Recognition of a helical surface on a PIN domain by a minibinder

A protein surface that mixes hydrocarbon with charge poses a problem of matching. A partner must cover the nonpolar groups closely while leaving the polar ones with water or a suitable replacement for it. The target here, a PIN domain-containing protein from Cyanophyceae, presented such a surface, with leucines and an isoleucine lying among charged and polar side chains. All structures and binding effects described here were predicted, not measured, and may be mistaken.

The target sequence was: MILYKSVGNRRQTLIYLDTHIVVWLYAGLTAKLSDCAKHLINENKLYISPIVRLGLQYLYEIGRITEKSDDIVLELVSCLDLKVCKKDFNLIINQSVIK

The starting design, a 71-residue minibinder, was: MSRRERRAYKAAGDRFRPELIEAIASGRGVERLLRRIERRLRREYGVDSFDARFFARKAAYHYARRLRAAQ

Predicted structure:
Amino acid sequence: MILYKSVGNRRQTLIYLDTHIVVWLYAGLTAKLSDCAKHLINENKLYISPIVRLGLQYLYEIGRITEKSDDIVLELVSCLDLKVCKKDFNLIINQSVIK
Amino acid sequence: MSRRERRAYKAAGDRFRPELIEAIASGRGVERLLRRIERRLRREYGVDSFDARFFARKAAYHYARRLRAAQ
């Protein structure tokens, strides 16, 4: 789990999830998370980096996980309020709306 | 996954299935139902609040996905 402190003018913690945490959450393996990790995930905005998204896609392509990166992201948005940046969000909406 | 956690996850998917399917299909009261399921998972299965919320939402996501795929 990768943590950032302070964004902008306030002490606001942003949580960047690493690949192993994402895979554990997706698989429902919450027992692998400490109480501290669960608290941080529950109380803060959650993100994943492009490197983690690529890593998830790689794991899918080599057969280590059964779902594509985008599908994992969609589930975690629903289950944990994982945040998608405004640029990615607008891209998804425009694809749905335009055609 | 611990025995308690597995039972709570299975209960979220199995015991609340009719209510989840109805709420998801209608688009009404899903959030209220999820909060009720969370409270029942904590009370009846002894899981922490993180697990209760996560397992309830995960079950709802999978049923919503199944309903879309069935069309």
């Amino acid at each position: 789990m990768i943590l950032y402190k302070s964004v902008g003018n306030r002490r606001q913690t942003l949580i960047y999830l690493d690949t192993h945490i994402v895979v554990w959450l997706y698989a429902g393996l919450t027992a692998k998370l400490s109480d501290c990790a669960k608290h941080l995930i529950n109380e803060n905005k959650l993100y994943i980096s492009p490197i983690v998204r690529l890593g998830l896609q790689y794991l899918y392509e080599i057969g280590r996980i059964t779902e594509k990166s985008d599908d994992i992201v969609l589930e975690l948005v629903s289950c944990l309020d994982l945040k998608v940046c405004k640029k990615d969000f607008n891209l998804i909406i425009n694809q749905s709306v335009i055609k | 996954m611990s025995r308690r956690e597995r039972r709570a996850y299975k209960a979220a998917g199995d015991r609340f299935r009719p209510e989840l399917i109805e709420a998801i299909a209608s688009g009404r009261g899903v959030e209220r139902l999820l909060r009720r399921i969370e409270r029942r998972l904590r009370r009846e299965y002894g899981v922490d609040s993180f697990d209760a919320r996560f397992f309830a939402r995960k079950a709802a996501y999978h049923y919503a996905r199944r309903l879309r795929a069935a069309q």

The binder met the target mainly through its third helix. Each variant was made from the best design so far and compared with it.

The substitution H62Q replaced a third-helix histidine that hydrogen-bonded to the target's E75. The predicted verdict on binding was little change, and the starting design was retained. Glutamine made the same hydrogen bond, suggesting that either donor could serve.

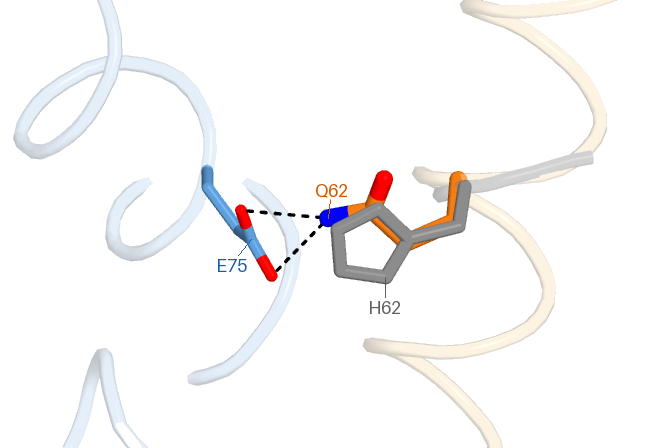
H62Q beside the target's E75, with the old side chain gray, the new one orange and target residues blue. The close-ups each come from a single predicted structure, whose polar contacts are dashed; the description keeps to bonds found in a majority of the models.

D51S altered a third-helix aspartate that hydrogen-bonded to the target's T30 and formed a salt bridge with its K38. The binder was predicted to attach more firmly, and this became the best design so far. Serine kept the hydrogen bond and gave up the salt bridge, while the binder's D48 settled against K38 and its R53 bonded to the target's N42. A small neutral hydroxyl may cost less to withdraw from water than a carboxylate, especially with D48 already available to pair with the lysine.

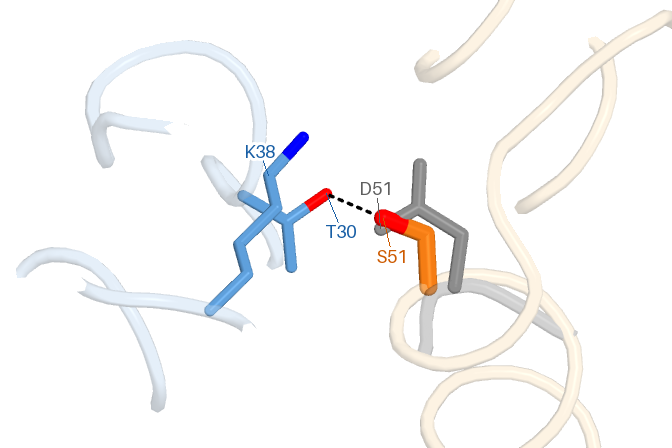
D51S with the target's T30 and K38.

E5D shortened a first-helix glutamate that rested against the target's A31. The modelled hold on the target was weaker, and the substitution was set aside. Aspartate only grazed the target's T30 and A31, and the binder's F55 lost contact with the target's G28 and T30. Those losses may have mattered more than the side chain itself.

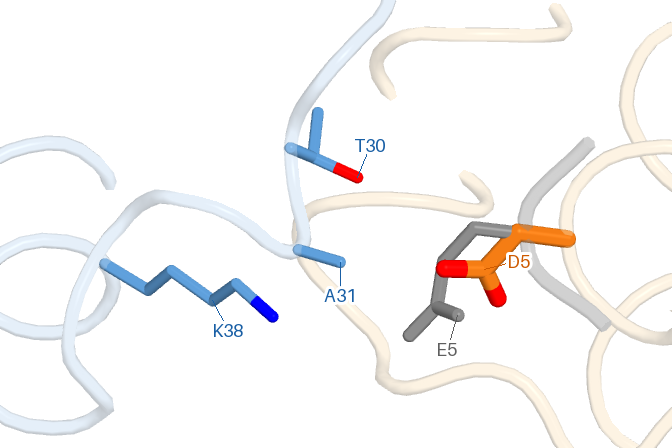
E5D with the target's T30, A31 and K38.

Y61K replaced a third-helix tyrosine lying across the target's E75, S78 and C79. The computed complex appeared far less stable, and tyrosine stayed. No reliable binding arrangement emerged. A flexible, charged chain was probably a poor substitute for a broad ring, even with a glutamate nearby.

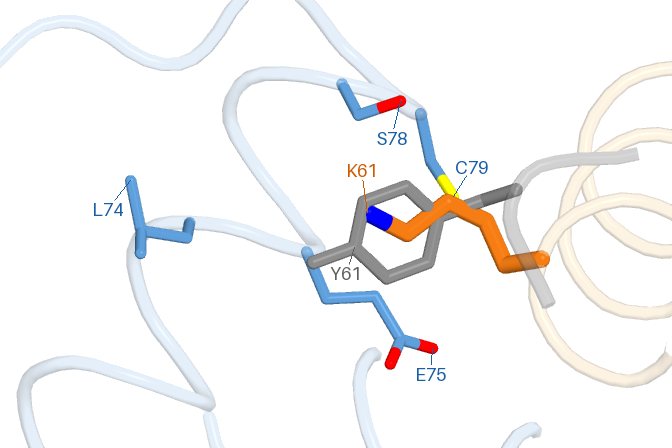
Y61K with the target's L74, E75, S78 and C79.

F54L and A60L were introduced together in the third helix. F54 had touched the target's L25, T30, L76, C79 and L80, whereas A60 had no persistent target contact. Predicted binding improved, and both were carried forward. L54 touched only the target's L80, and L60 stayed clear of the interface, but the binder's F50 regained contact with the target's L33 and its S51 drew against T30. The smaller residue at 54 may have let its neighbors settle, or L60 may have steadied the fold; their contributions could not be separated.

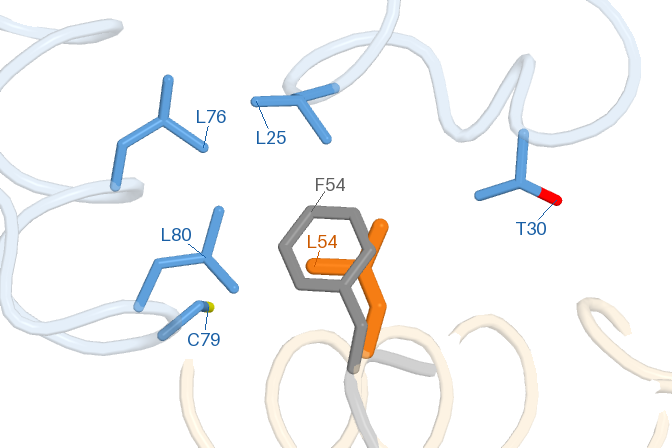
F54L with the target's L25, T30, L76, C79 and L80.

F50D replaced the third-helix phenylalanine nestled among the target's L25, T30, L33, K38 and I41. The binder was expected to attach far less firmly, and the variant was discarded. It could not be placed on the target with confidence. Burying a carboxylate in this largely nonpolar pocket would presumably cost more than K38 could repay.

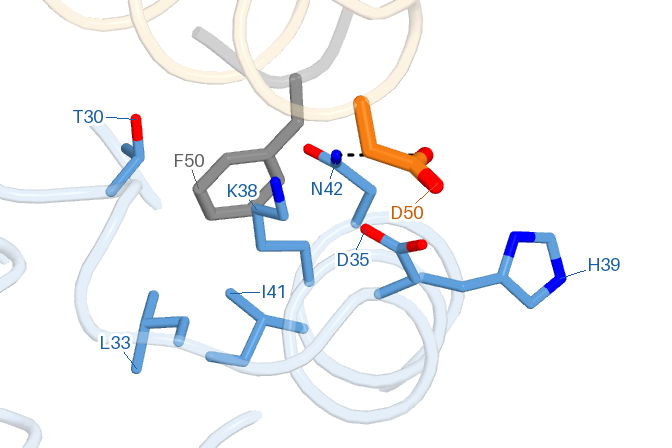
F50D amid target residues including T30, L33, K38 and I41.

The next variant combined F50Y, in that same pocket, with K58R. The binder's K58, also in the third helix, had hydrogen-bonded to the backbone of the target's Y26, formed a salt bridge with E75 and leaned against C79. The predicted hold was far weaker, and neither substitution was kept. The binding arrangement became uncertain. The added hydroxyl or the bulkier guanidinium group might have been responsible, or both.

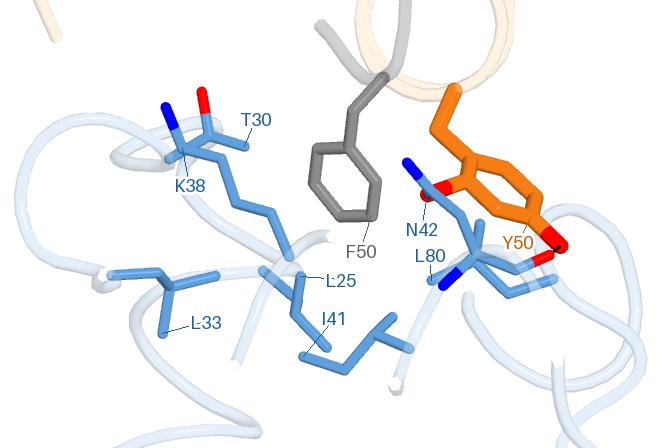
F50Y amid target residues including L25, L33, I41 and L80.

F50I put a branched aliphatic chain in place of the ring that spanned the pocket from the target's L25 to I41. The modelled complex appeared far less stable, so phenylalanine remained. Isoleucine reached only the target's K38 and I41, leaving L25, T30 and L33, and the binder's F55 lost its contacts with G28 and T30. Nonpolar character alone was apparently insufficient without the ring's reach and shape.

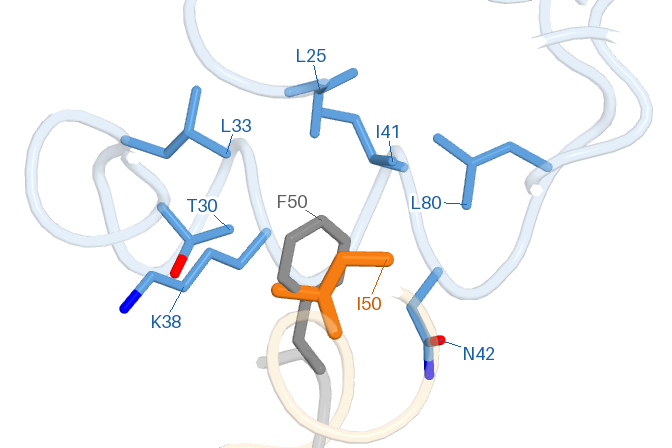
F50I amid target residues including L25, T30, L33, K38 and I41.

K58L replaced the lysine that linked the target's Y26 backbone and E75. The computed verdict was much poorer binding, and the variant was dropped. Leucine lay against the target's E75 and C79 but could form neither polar link. New contacts from the binder's Y9 to the target's A27 and G28 evidently did not compensate.

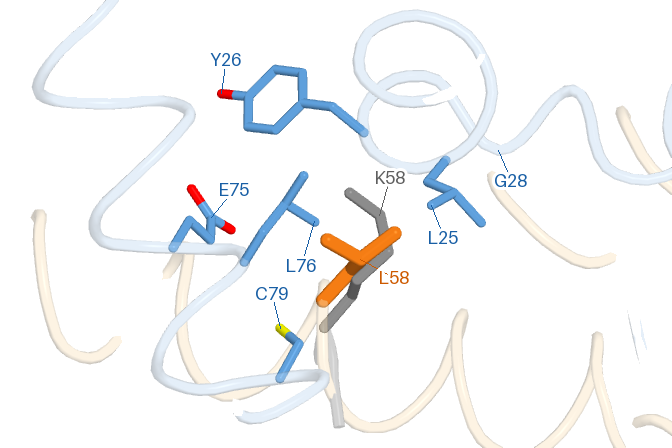
K58L amid target residues including Y26, E75 and C79.

K58N exchanged the same bridging lysine for a short amide. The binder was predicted to attach far less firmly, and lysine was retained. No dependable placement was found. Asparagine can donate hydrogen bonds, but it lacks the charge and probably the length to engage both of lysine's partners.

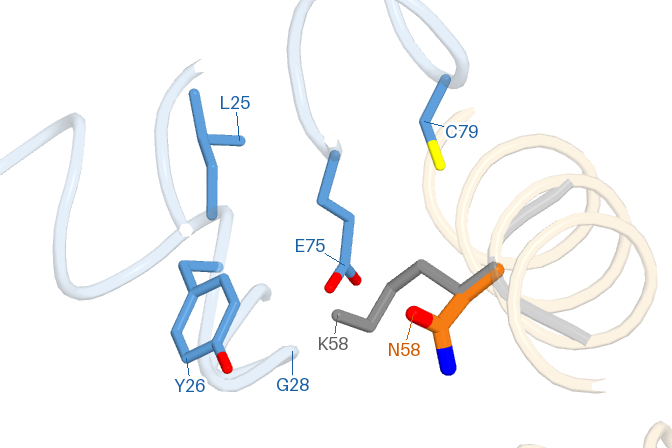
K58N laid onto the earlier design's pose, with target residues including Y26 and E75.

A56L enlarged a third-helix alanine that had no lasting contact with the target. The expected hold was far weaker, and alanine stayed. Leucine did not engage the target either, yet the binder's S51 and F55 lost their close fit against the target's T30, and F55 also left G28. Direct contacts did not explain the result; crowding within the binder may have shifted the helix.

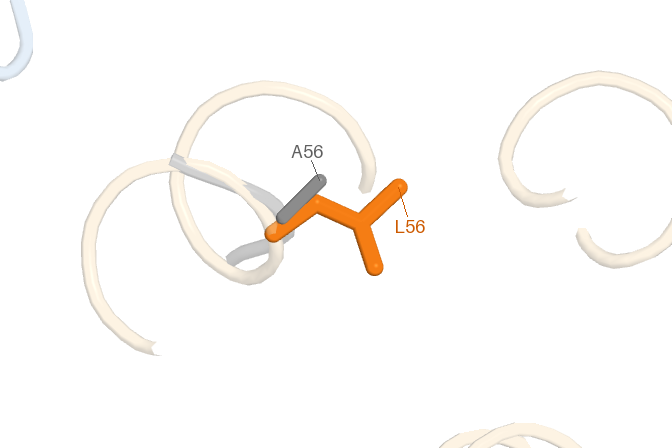
A56L, with no target residue close enough to be drawn.

K58E reversed the charge of the residue paired with the target's E75 and Y26 backbone. The predicted complex appeared far less stable, and the substitution was not kept. The binder's position was unresolved. A carboxylate would be expected to repel E75 and could not donate a hydrogen bond to the backbone.

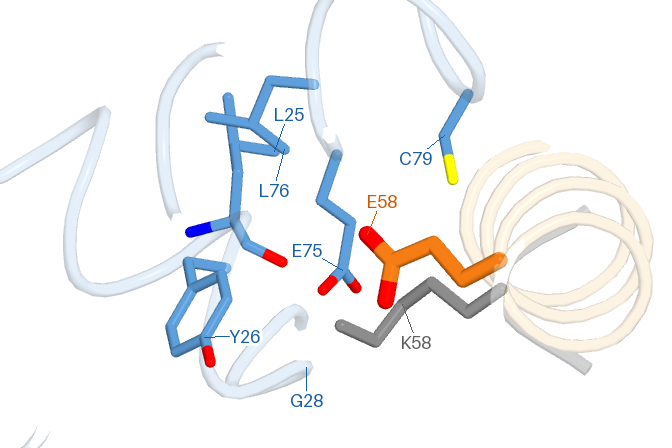
K58E laid onto the earlier design's pose, with target residues including Y26 and E75.

E5D was then tested in the design carrying D51S, F54L and A60L, where the glutamate only brushed the target's T30 and A31. Predicted binding improved, and this became the best design so far. Aspartate just reached the target's T30, and the binder's F55 lost contact with that residue. The contacts did not account for the gain. Since the same substitution had earlier been unfavorable, its effect seemed to depend on the rest of the design.

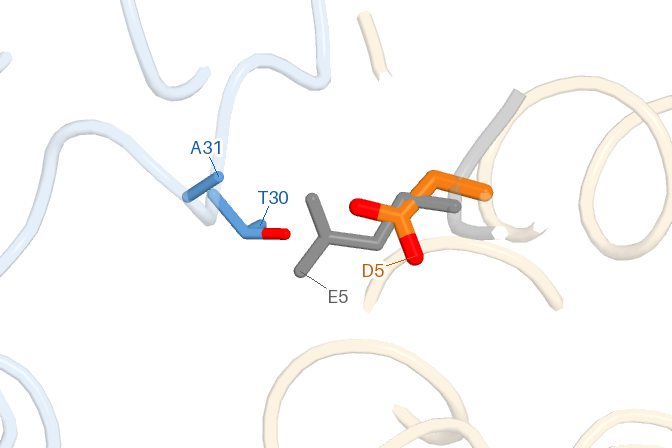
E5D with the target's T30 and A31.

D48S and Y61R were made together. D48, in the loop before the third helix, had formed a salt bridge with the target's K38, and Y61 had covered the target's L74, E75 and S78. The binder was expected to attach far less firmly, and both were set aside. No trustworthy complex resulted, and this variant alone could not distinguish loss of the salt bridge from loss of the ring.

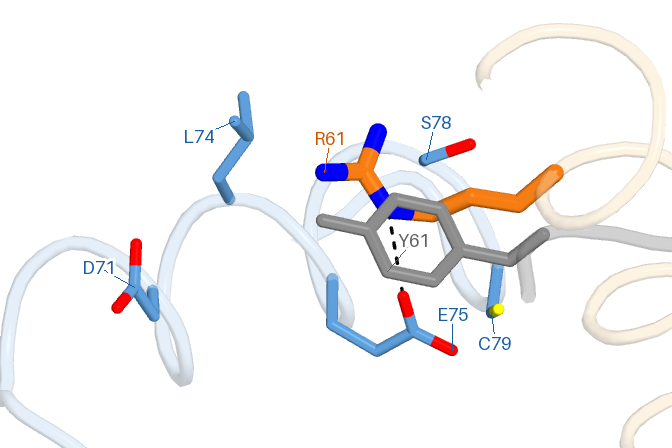
Y61R with the target's D71, L74, E75, S78 and C79.

Y61V placed a small branched residue where the ring had covered the target's L74, E75 and S78. The modelled hold was weaker, and tyrosine was kept. Valine touched the target's S78 and C79. The binder's H62 lost its hydrogen bond to the target's E75, although its R65 gained a salt bridge there. Valine probably preserved some nonpolar contact while covering too little of the target helix.

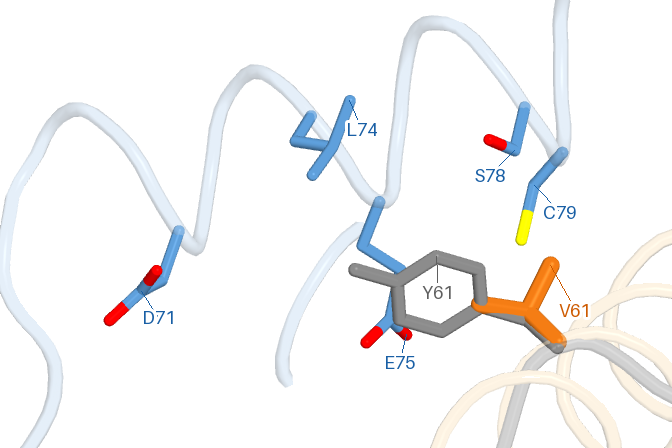
Y61V with the target's D71, L74, E75, S78 and C79.

Y61R by itself replaced the tyrosine over the same stretch of target helix. The computed complex appeared far less stable, and the variant was dropped. Arginine lay along the target's E75, S78 and C79 and formed a salt bridge with E75, but contact with L74 and the hydrogen bond from the binder's H62 disappeared. An added ion pair apparently could not replace the ring. This substitution was thus enough for a large predicted loss without D48S, whose own effect remained unknown.

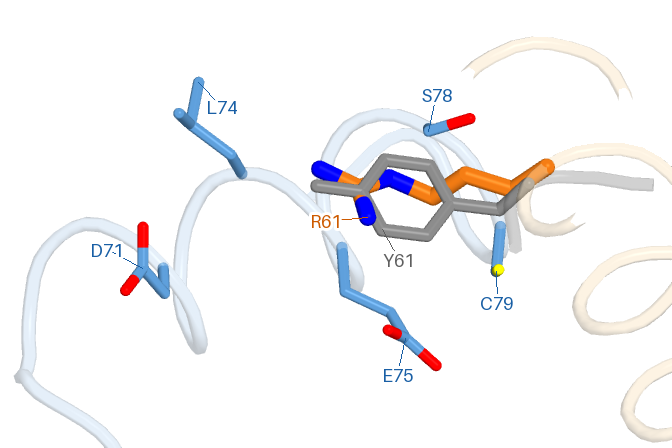
Y61R, made alone, with the target's D71, L74, E75, S78 and C79.

F50D was tested in the design carrying D5, where the phenylalanine touched the target's N42 as well as L25, T30, L33, K38 and I41. The predicted verdict was much poorer binding, and phenylalanine stayed. Once more the binder found no convincing placement, consistent with a pocket ill suited to a small charged group.

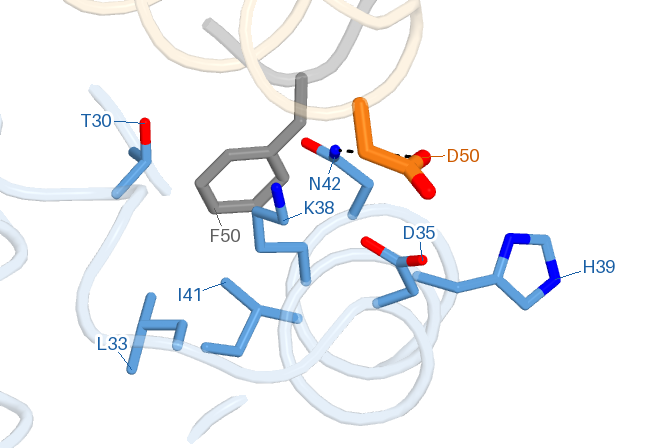
F50D amid target residues including L33, K38, I41 and N42.

L54V and K58E were combined, altering the leucine that touched the target's L80 and the lysine that engaged its Y26, E75 and C79. The binder was predicted to attach far less firmly, and neither was carried forward. Its placement was doubtful. K58E alone had already produced such a result, so little could be inferred about valine.

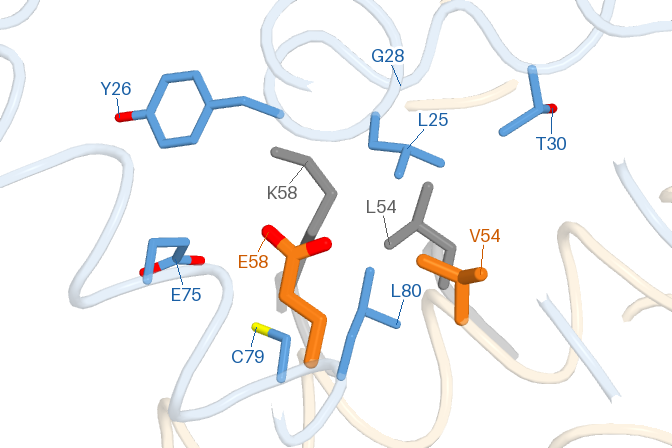
L54V and K58E amid target residues including Y26, E75, C79 and L80.

D5Y put an aromatic ring in place of the first-helix aspartate that skimmed the target's T30. The modelled hold was essentially unchanged, and aspartate was retained. Tyrosine rested against the target's A31, while the binder's F50 exchanged contact with the target's L33 for L80. These small rearrangements appeared to offer no net benefit.

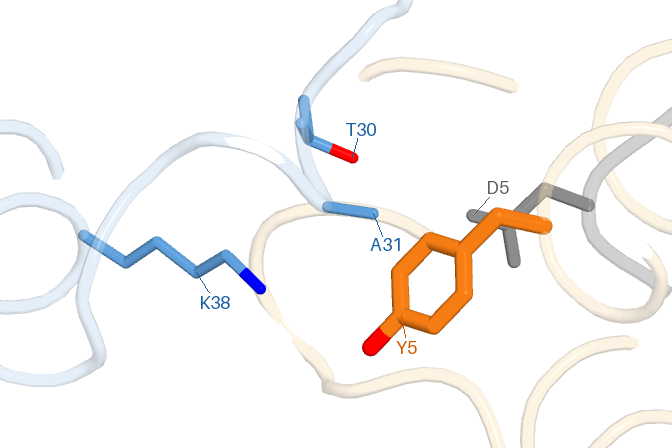
D5Y with the target's T30, A31 and K38.

The best design overall carried E5D, D51S, F54L and A60L. It was predicted to bind far better than the starting design, with a confidently modelled interface.

Its sequence was: MSRRDRRAYKAAGDRFRPELIEAIASGRGVERLLRRIERRLRREYGVDSFSARLFARKALYHYARRLRAAQ

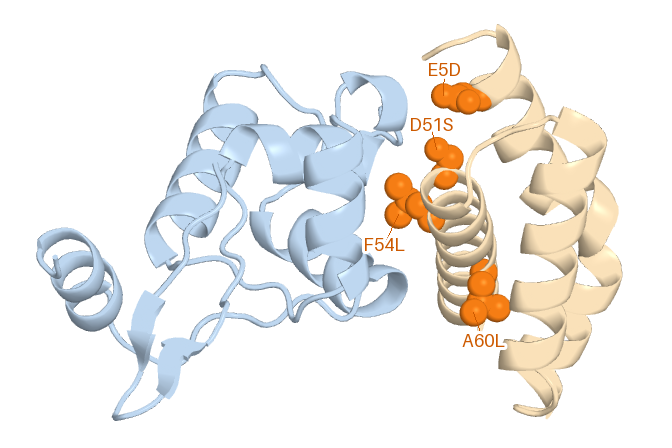
The final complex, with the target pale blue, the binder pale orange and the side chains that differ from the start as orange spheres.

The predictions favored a binder anchored by positions 50, 58 and 61 of its third helix. They called for phenylalanine at 50, filling the pocket around the target's L25, L33 and I41; lysine at 58, joining the target's Y26 backbone to E75; and tyrosine at 61, lying over the target's L74, E75 and S78. A small neutral hydroxyl at 51 suited the target's T30, and either histidine or glutamine at 62 served its E75. Leucines at 54 and 60 were favored as a pair, while the peripheral position 5 showed no consistent preference.

The predictions argued against aspartate or isoleucine at 50, a neutral or acidic replacement at 58, a cation or small branched chain at 61, and added bulk at 56, even though that position did not touch the target. They favored preserving the fit of the anchors over adding salt bridges or contacts around them.